Substitutions in a nanobody designed against biotin carboxyl carrier protein

The surface covered by the nanobody combined a loop rich in proline and polar residues with neighboring strands that displayed a tyrosine, a leucine and acidic side chains. It belonged to the bacterial biotin carboxyl carrier protein of acetyl-CoA carboxylase. All structures and effects described here were computed, and none was measured.

Target sequence: MSTMNAQLPGVFYRRPTPDHAPFVEVGGKVEPGQTIALIEVMKTYNEVKADRSGTVSRILLDDGDEVEAGQGIVEVDEV

Starting nanobody: QVQLVESGGGLVQPGRSLRLSCAASGYPVSKIIMAWYRQAPGKQRELVASILPSGTTYYADSVKGRFTISRDNGKNTVYLQMNSLKPEDTAVYYCNVPWDDYWGQGTQVTVSS

The predicted pose of the binder on its target:
């Protein structure tokens, strides 16, 4: 189990729009390069990409939560 | 503040195509998420398509394969290409910046024989 961390401070979103399914869900698989979240910094939306493969075990934030650089956002059970 | 103006709606026959435009001002469309929603009379507004800053797109199941969202960063404009239109596509179409809650005033699309 490992944690992917935010590289930017800002506002966290787990989905592209309020009416869309999350980029990733608990129990879903992720691959490097896959978008897992957005972080908004001063109205610019930055995609957060997975840097490892595995199965998502937890998503640590919700849409609209503030996030700090280095803060954990997604826990993964690596293969 | 972001201002959004939709255009390109109209009356068309089933099976035909329309292209909607959303001219944005106040912020680059390349840095935000842009979406198209639609609302038919008496129904809830529904997501049709969205485009991320990276250019990645998402579509509602009901329009996949028929509709294409795109953008022109130089014109600060987002498009919705609607092919193979059906009567069920009749609605007011809205351009939207989802998380910042900016909406255009909408453009009517009517698909009728």
């Amino acid at each position: 189990m490992s944690t992917m961390n935010a590289q930017l401070p800002g506002v966290f979103y787990r989905r592209p729009t309020p009416d869309h399914a999350p980029f990733v869900e608990v129990g879903g698989k992720v691959e490097p390069g896959q978008t897992i979240a957005l972080i908004e910094v001063m109205k610019t939306y930055n995609e957060v990409k997975a840097d490892r493969s595995g199965t998502v075990s937890r998503i640590l934030l919700d849409d609209g939560d503030e996030v700090e650089a280095g803060q954990g956002i997604v826990e993964v059970d690596e293969v | 503040q972001v201002q959004l103006v939709e255009s390109g709606g109209g009356l068309v026959q089933p099976g035909r195509s329309l292209r909607l435009s959303c001219a944005a001002s106040g912020y680059p469309v390349s840095k935000i998420i842009m979406a198209w929603y639609r609302q038919a009379p008496g129904k809830q507004r529904e997501l049709v398509a969205s485009i991320l800053p990276s250019g990645t797109t998402y579509y509602a199941d009901s329009v996949k394969g028929r509709f294409t969202i795109s953008r022109d960063n130089g014109k600060n404009t987002v498009y919705l290409q609607m092919n193979s239109l059906k009567p069920e596509d009749t609605a007011v179409y809205y351009c939207n910046v989802p998380w910042d809650d900016y909406w255009g005033q909408g453009t009517q699309v009517t698909v009728s024989s």

Residues are numbered sequentially along each chain, without an antibody numbering scheme. In the starting model, the binder's CDR1 lay along target M42 to Y45, CDR2 reached target P16, F23 and E47, and W99 of CDR3 lay against target Y13, R15 to P18, Y45 and D63. Each step was compared with the template, meaning the best design up to that point.

If Y58R was made, binding was predicted to be poorer. The CDR2 tyrosine had packed against target P16, H20 and F23. Arginine reached the same residues, although binder L52 lost its contact with P16. A flexible, charged chain may have suited this cluster of rings less well than a flat aromatic group.

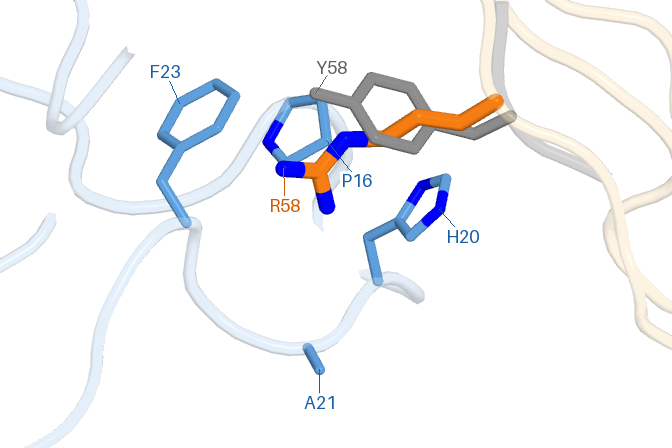
Y58R beside target P16, H20 and F23, with the old side chain gray, the new one orange and target residues blue. Each close-up shows one of several predicted models, with close polar atoms joined by dashes; a bond that most other predictions lack is treated as absent in the text.

With I33A/Y58V/P98K/Y102K included, the binder was expected to fall far short of the template. Binder I33 had rested on target L38 and Y45, Y58 on the cluster around P16, and P98 on T17, while Y102 only grazed K43. No reliable complex emerged. Shrinking two packing side chains and adding two lysines offered several explanations, which this step could not separate.

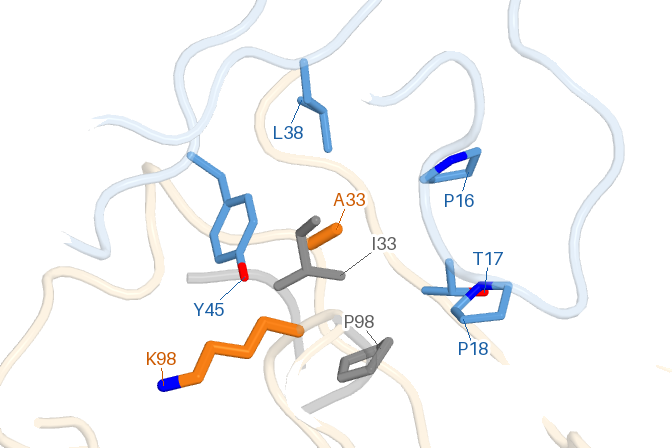
P98K and I33A near target P16, T17, P18, L38 and Y45.

When P53Y was modeled, the complex was strongly destabilized. The CDR2 proline had lain against target Y45, and with tyrosine the binder could not be placed with confidence. Proline both restricts the backbone and offers a compact nonpolar surface, so either loop shape or fit could have suffered.

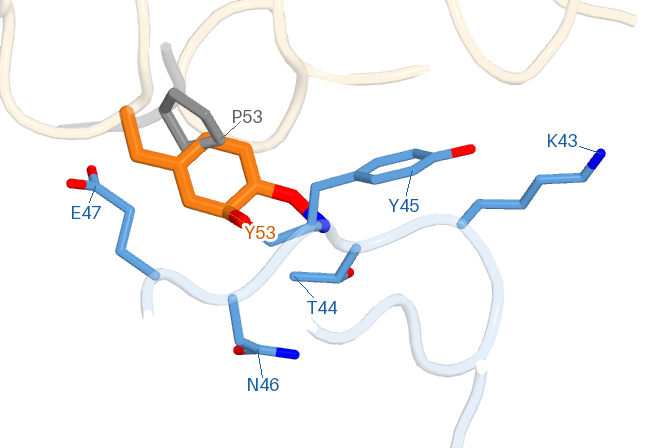
P53Y alongside target K43 to E47.

If the binder carried S54R, weaker binding was predicted. The CDR2 serine had hydrogen-bonded to target E47 through both backbone and side chain. Arginine might seem a natural partner for glutamate, but its binding arrangement remained uncertain. Its length plausibly prevented the close approach that a short polar residue allowed.

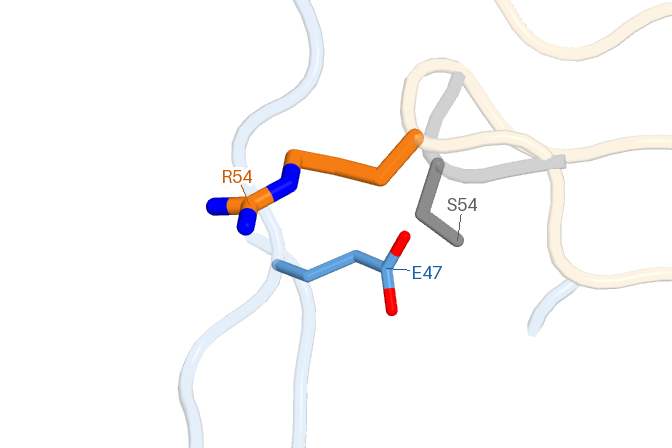
S54R next to target E47.

As long as L52R was present, the binder was expected to underperform the template by a wide margin. This CDR2 leucine had packed on target P16, F23 and E47, and its replacement left no trustworthy model of the complex. Here too, a nearby glutamate was not enough to make arginine favorable, perhaps because the site required a smaller nonpolar shape.

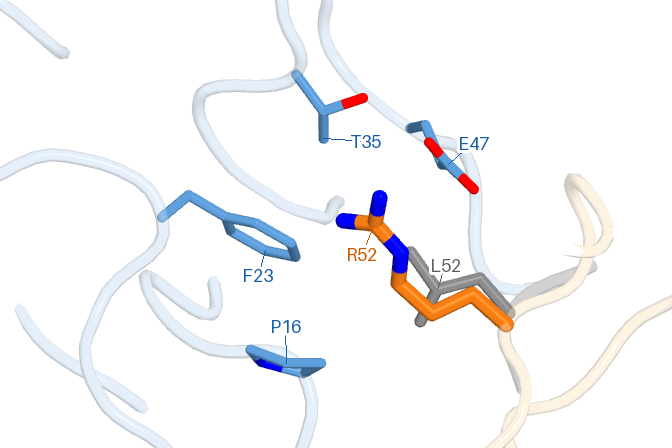
L52R among target P16, F23 and E47.

When K31H was modeled, the complex was stabilized. The CDR1 lysine had packed on target T44 and formed a backbone-to-backbone hydrogen bond with Y45. Histidine kept both and added a hydrogen bond to T44. That bond was absent from later models, so the benefit may also have come from a compact ring fitting the threonine, or from removing positive charge near target K43. K31H entered the template.

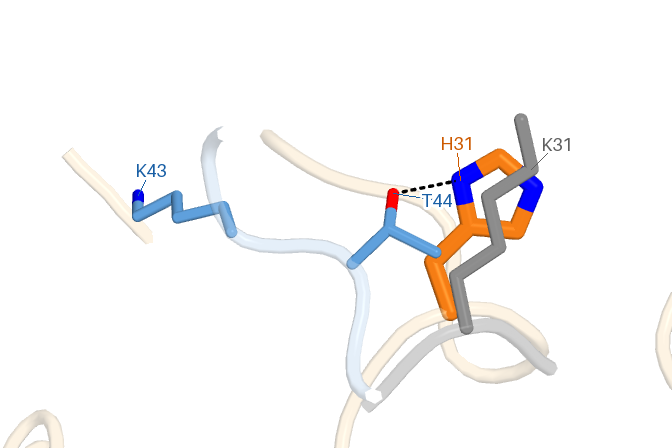
K31H beside target K43 and T44.

If L52F was introduced, the predicted binding was much poorer. Phenylalanine preserved the nonpolar character of the leucine that met target P16, F23 and E47, yet gave no dependable complex. Together with L52R, this suggested that size and shape mattered here, since a rigid ring cannot always occupy the space of a branched chain.

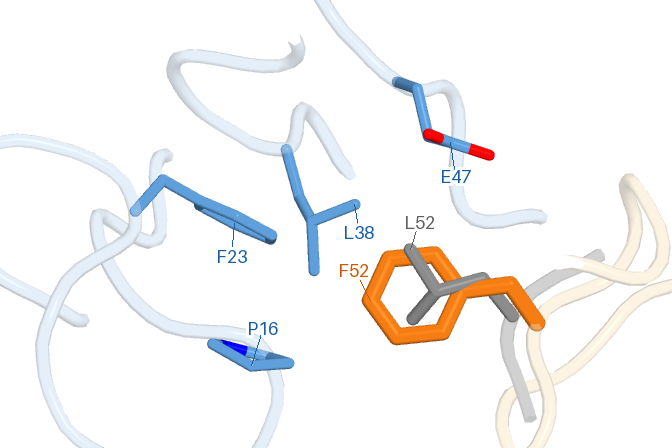
L52F near target P16, F23, L38 and E47.

With P53R in place, the binder was expected to trail the template. Arginine retained the proline's contact with target Y45, added packing on T44 and hydrogen-bonded to N46. The extra contacts did not explain the decline, which may instead have reflected the loss of proline's restraint on the loop.

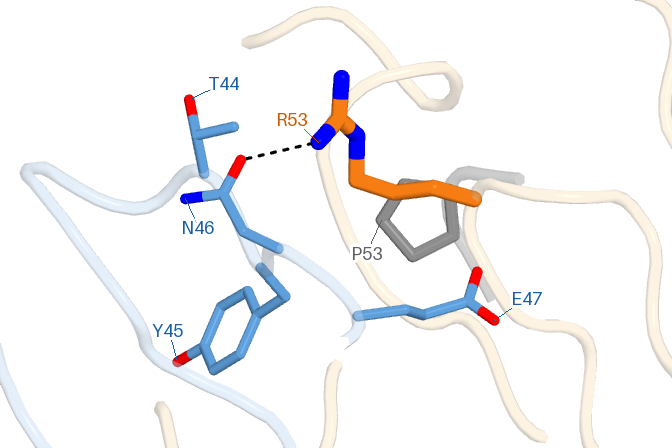
P53R against target T44, Y45, N46 and E47.

When Y27D/I33W/T56R/Y58W was modeled, the complex was greatly destabilized. Binder Y27 had packed on target K43 and hydrogen-bonded to T44 and the M42 backbone. Binder I33 had met Y45, T56 had brushed E47, and Y58 had covered P16, H20 and F23. The variant had no well-defined placement. Two bulky tryptophans might have crowded the interface, but no single substitution could be blamed.

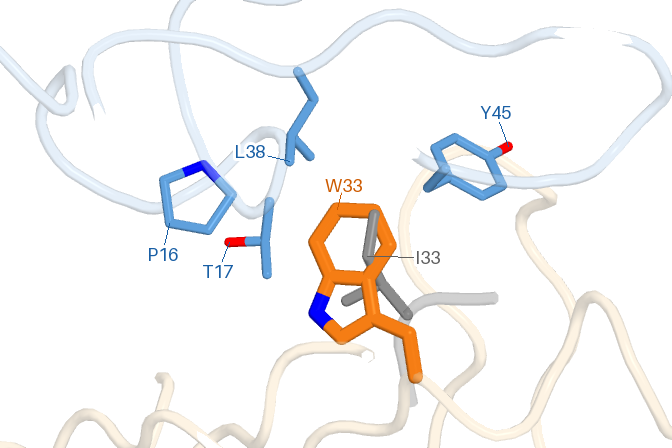
I33W near target P16, T17, L38 and Y45.

If D100E was made, binding was predicted to improve. The CDR3 aspartate had hydrogen-bonded to target Y45 while lying close to the like-charged E40. Glutamate kept that bond and that unfavorable neighbor, but also packed on Y45. Its additional methylene probably let it lie against the ring while still reaching a polar partner. D100E joined K31H in the template.

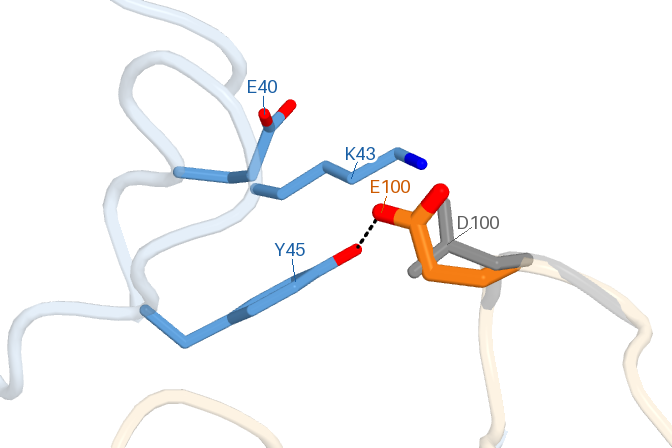
D100E among target E40, K43 and Y45.

As long as I33V was the only change, the binder was expected to track the template closely. The CDR1 isoleucine had packed on target L38 and Y45, whereas the shorter valine made only glancing contact with these and with P16 and T17. The position apparently tolerated a small loss of nonpolar bulk. With no clear gain, isoleucine was retained.

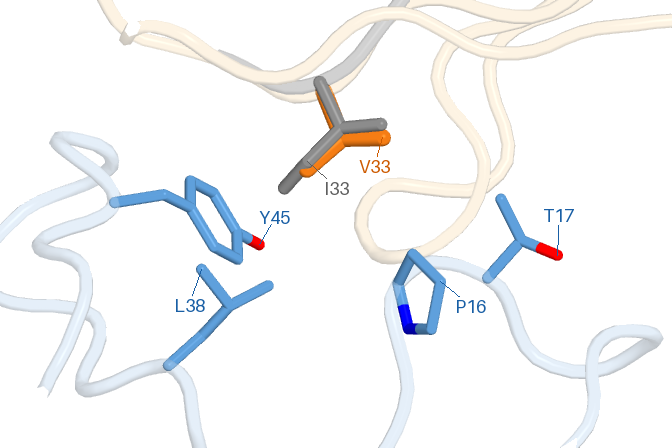
I33V near target P16, T17, L38 and Y45.

When E100I was modeled, the complex was severely destabilized. Isoleucine removed the like-charge pairing with target E40 and packed on K43, while binder I33 gained contact with P16. However, the hydrogen bond and packing between position 100 and target Y45 disappeared, as did a hydrogen bond from binder Y102 to K43. These interactions seemed to be worth more than relief from the repulsion.

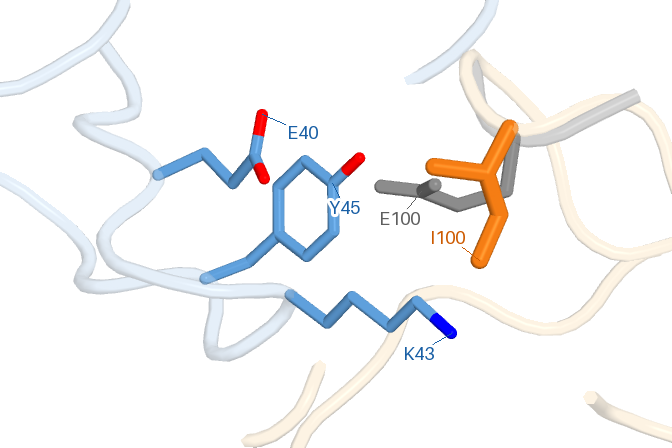
E100I beside target E40, K43 and Y45.

If P53L was included, far weaker binding was predicted. Leucine still packed on target Y45, and binder I33 gained contact with P16. Elsewhere, binder L47 lost target D19, and binder Y102 lost its hydrogen bond to K43. Changes so widely spread suggested that the nanobody had shifted, and that a nonpolar side chain alone could not replace proline.

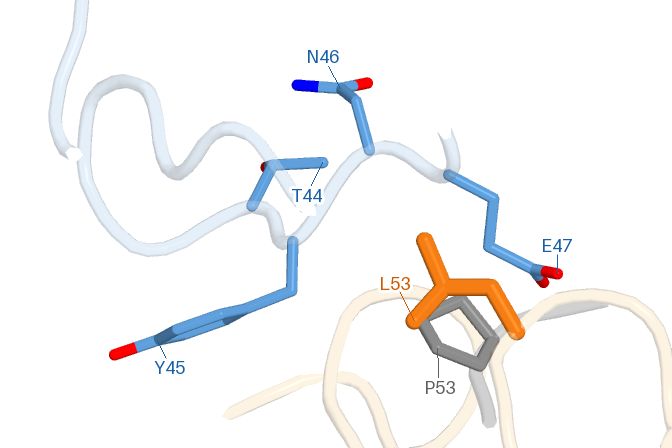
P53L against target T44 to E47.

With P53K present, the binder was expected to underperform the template. Lysine packed on target T44 instead of Y45. Binder E100 gained packing on K43, but binder Y27 lost its hydrogen bond to T44 and I33 lost contact with L38. Aromatic, aliphatic and basic replacements had now all fared worse, consistent with a role for proline's particular geometry.

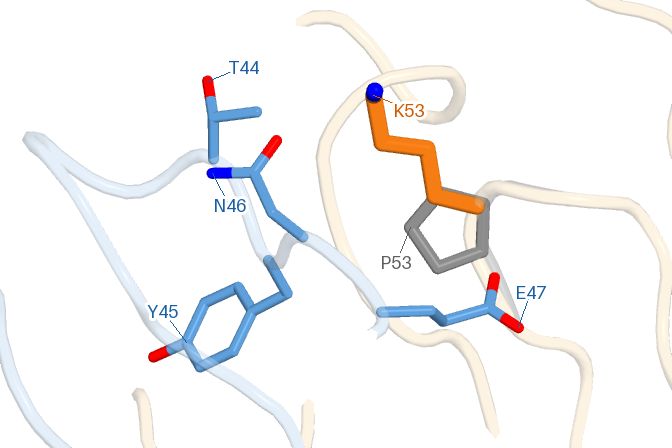
P53K alongside target T44 to E47.

When H31Q/L52F/S54G/P98D was modeled, the complex was heavily destabilized. The original residues had engaged target T44 and Y45 from position 31, P16, F23 and E47 from position 52, E47 from position 54, and T17 from position 98. No credible arrangement was found for the variant. L52F had been strongly unfavorable alone and might have sufficed, so little could be concluded about its companions.

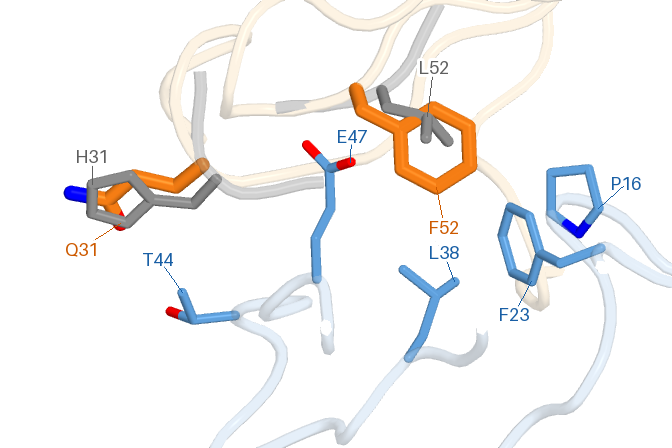
L52F and H31Q near target P16, F23, L38, T44 and E47.

If Y27F/I32R/S54N/Y58Q was made, binding was likely to be much poorer, according to the prediction. Binder F27 had none of the tyrosine's steady contacts, and Q58 kept target P16 and H20 but lost F23. Binder R32 retained packing on Y45 and added packing and a backbone hydrogen bond at K43, while N54 preserved the bonds to E47 and packed on it. Binder E100 no longer lay close to E40, and Y102 lost its bond to K43. Placing arginine beside the target's lysine may have been costly, but the individual effects remained unresolved.

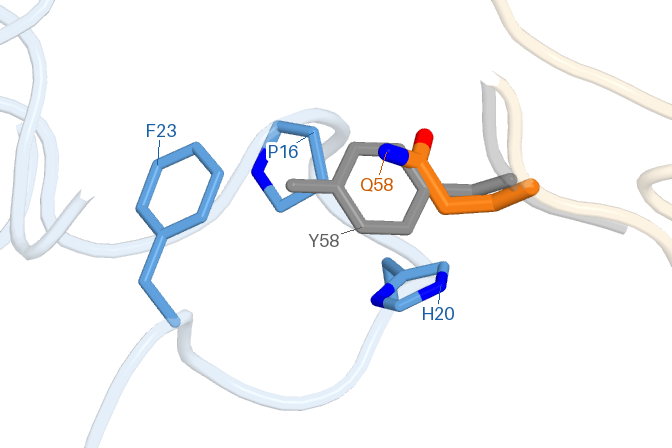
Y58Q beside target P16, H20 and F23.

With Y27I/P28T/S50Y/Y58S included, the binder was expected to outbind the template. In CDR1, I27 gave up the tyrosine's contacts, and position 28 had no steady partner before or after. In CDR2, S50 had only skimmed target T17, but Y50 packed on P16, T17 and H20. Meanwhile S58 withdrew to a slight touch on H20, binder L47 lost D19, and L52 lost P16. The new tyrosine plausibly took over coverage of the target loop from position 58, although no substitution was tested alone. All four were carried forward.

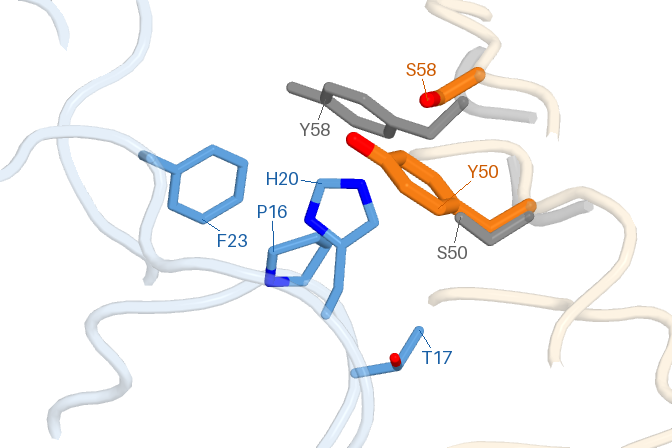
S50Y and Y58S near target P16, T17, H20 and F23.

The best design overall therefore carried Y27I/P28T/K31H/S50Y/Y58S/D100E. It was predicted to bind far better than the starting nanobody, and its interface was modeled with confidence.

Final nanobody: QVQLVESGGGLVQPGRSLRLSCAASGITVSHIIMAWYRQAPGKQRELVAYILPSGTTSYADSVKGRFTISRDNGKNTVYLQMNSLKPEDTAVYYCNVPWEDYWGQGTQVTVSS

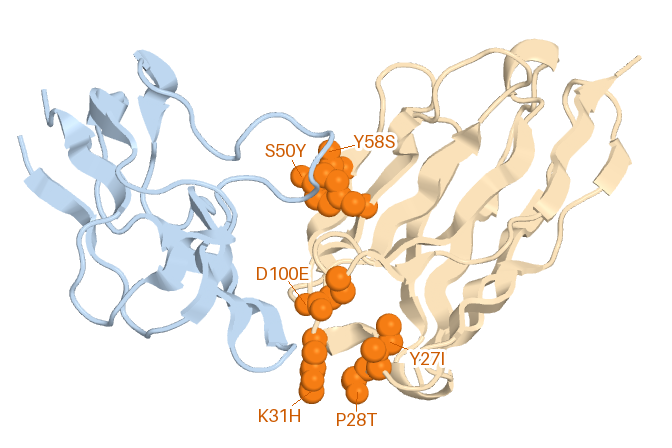
The final complex, with the target pale blue, the binder pale orange and the side chains that differ from the start shown as orange spheres.

Taken together, the predictions favored a binder that surrounded target Y45 with I32, I33, P53, W99 and E100, and bonded to its backbone through H31. Histidine was preferred to lysine at position 31, and valine was tolerated at 33. At position 100, glutamate was preferred to aspartate and isoleucine despite the nearby target E40, and in the final model it also formed a salt bridge with target K43.

On the target loop from R15 to H20, the favored designs supplied an aromatic ring from position 58 or, in the best design, position 50. Binder P98 and L47 added packing, W99 bonded to the loop's backbone, and Y37 hydrogen-bonded to target D19. W99 and Y37 were never varied, so their importance was inferred from contacts alone.

Around target F23, Y45 and E47, the predictions favored leucine at binder position 52, proline at 53 and the short, hydrogen-bonding serine at 54. They disfavored larger side chains at 52, every tested replacement of P53, a nonpolar isoleucine at 100, and arginine at any of the CDR2 positions where it was tried alone, even beside a target glutamate.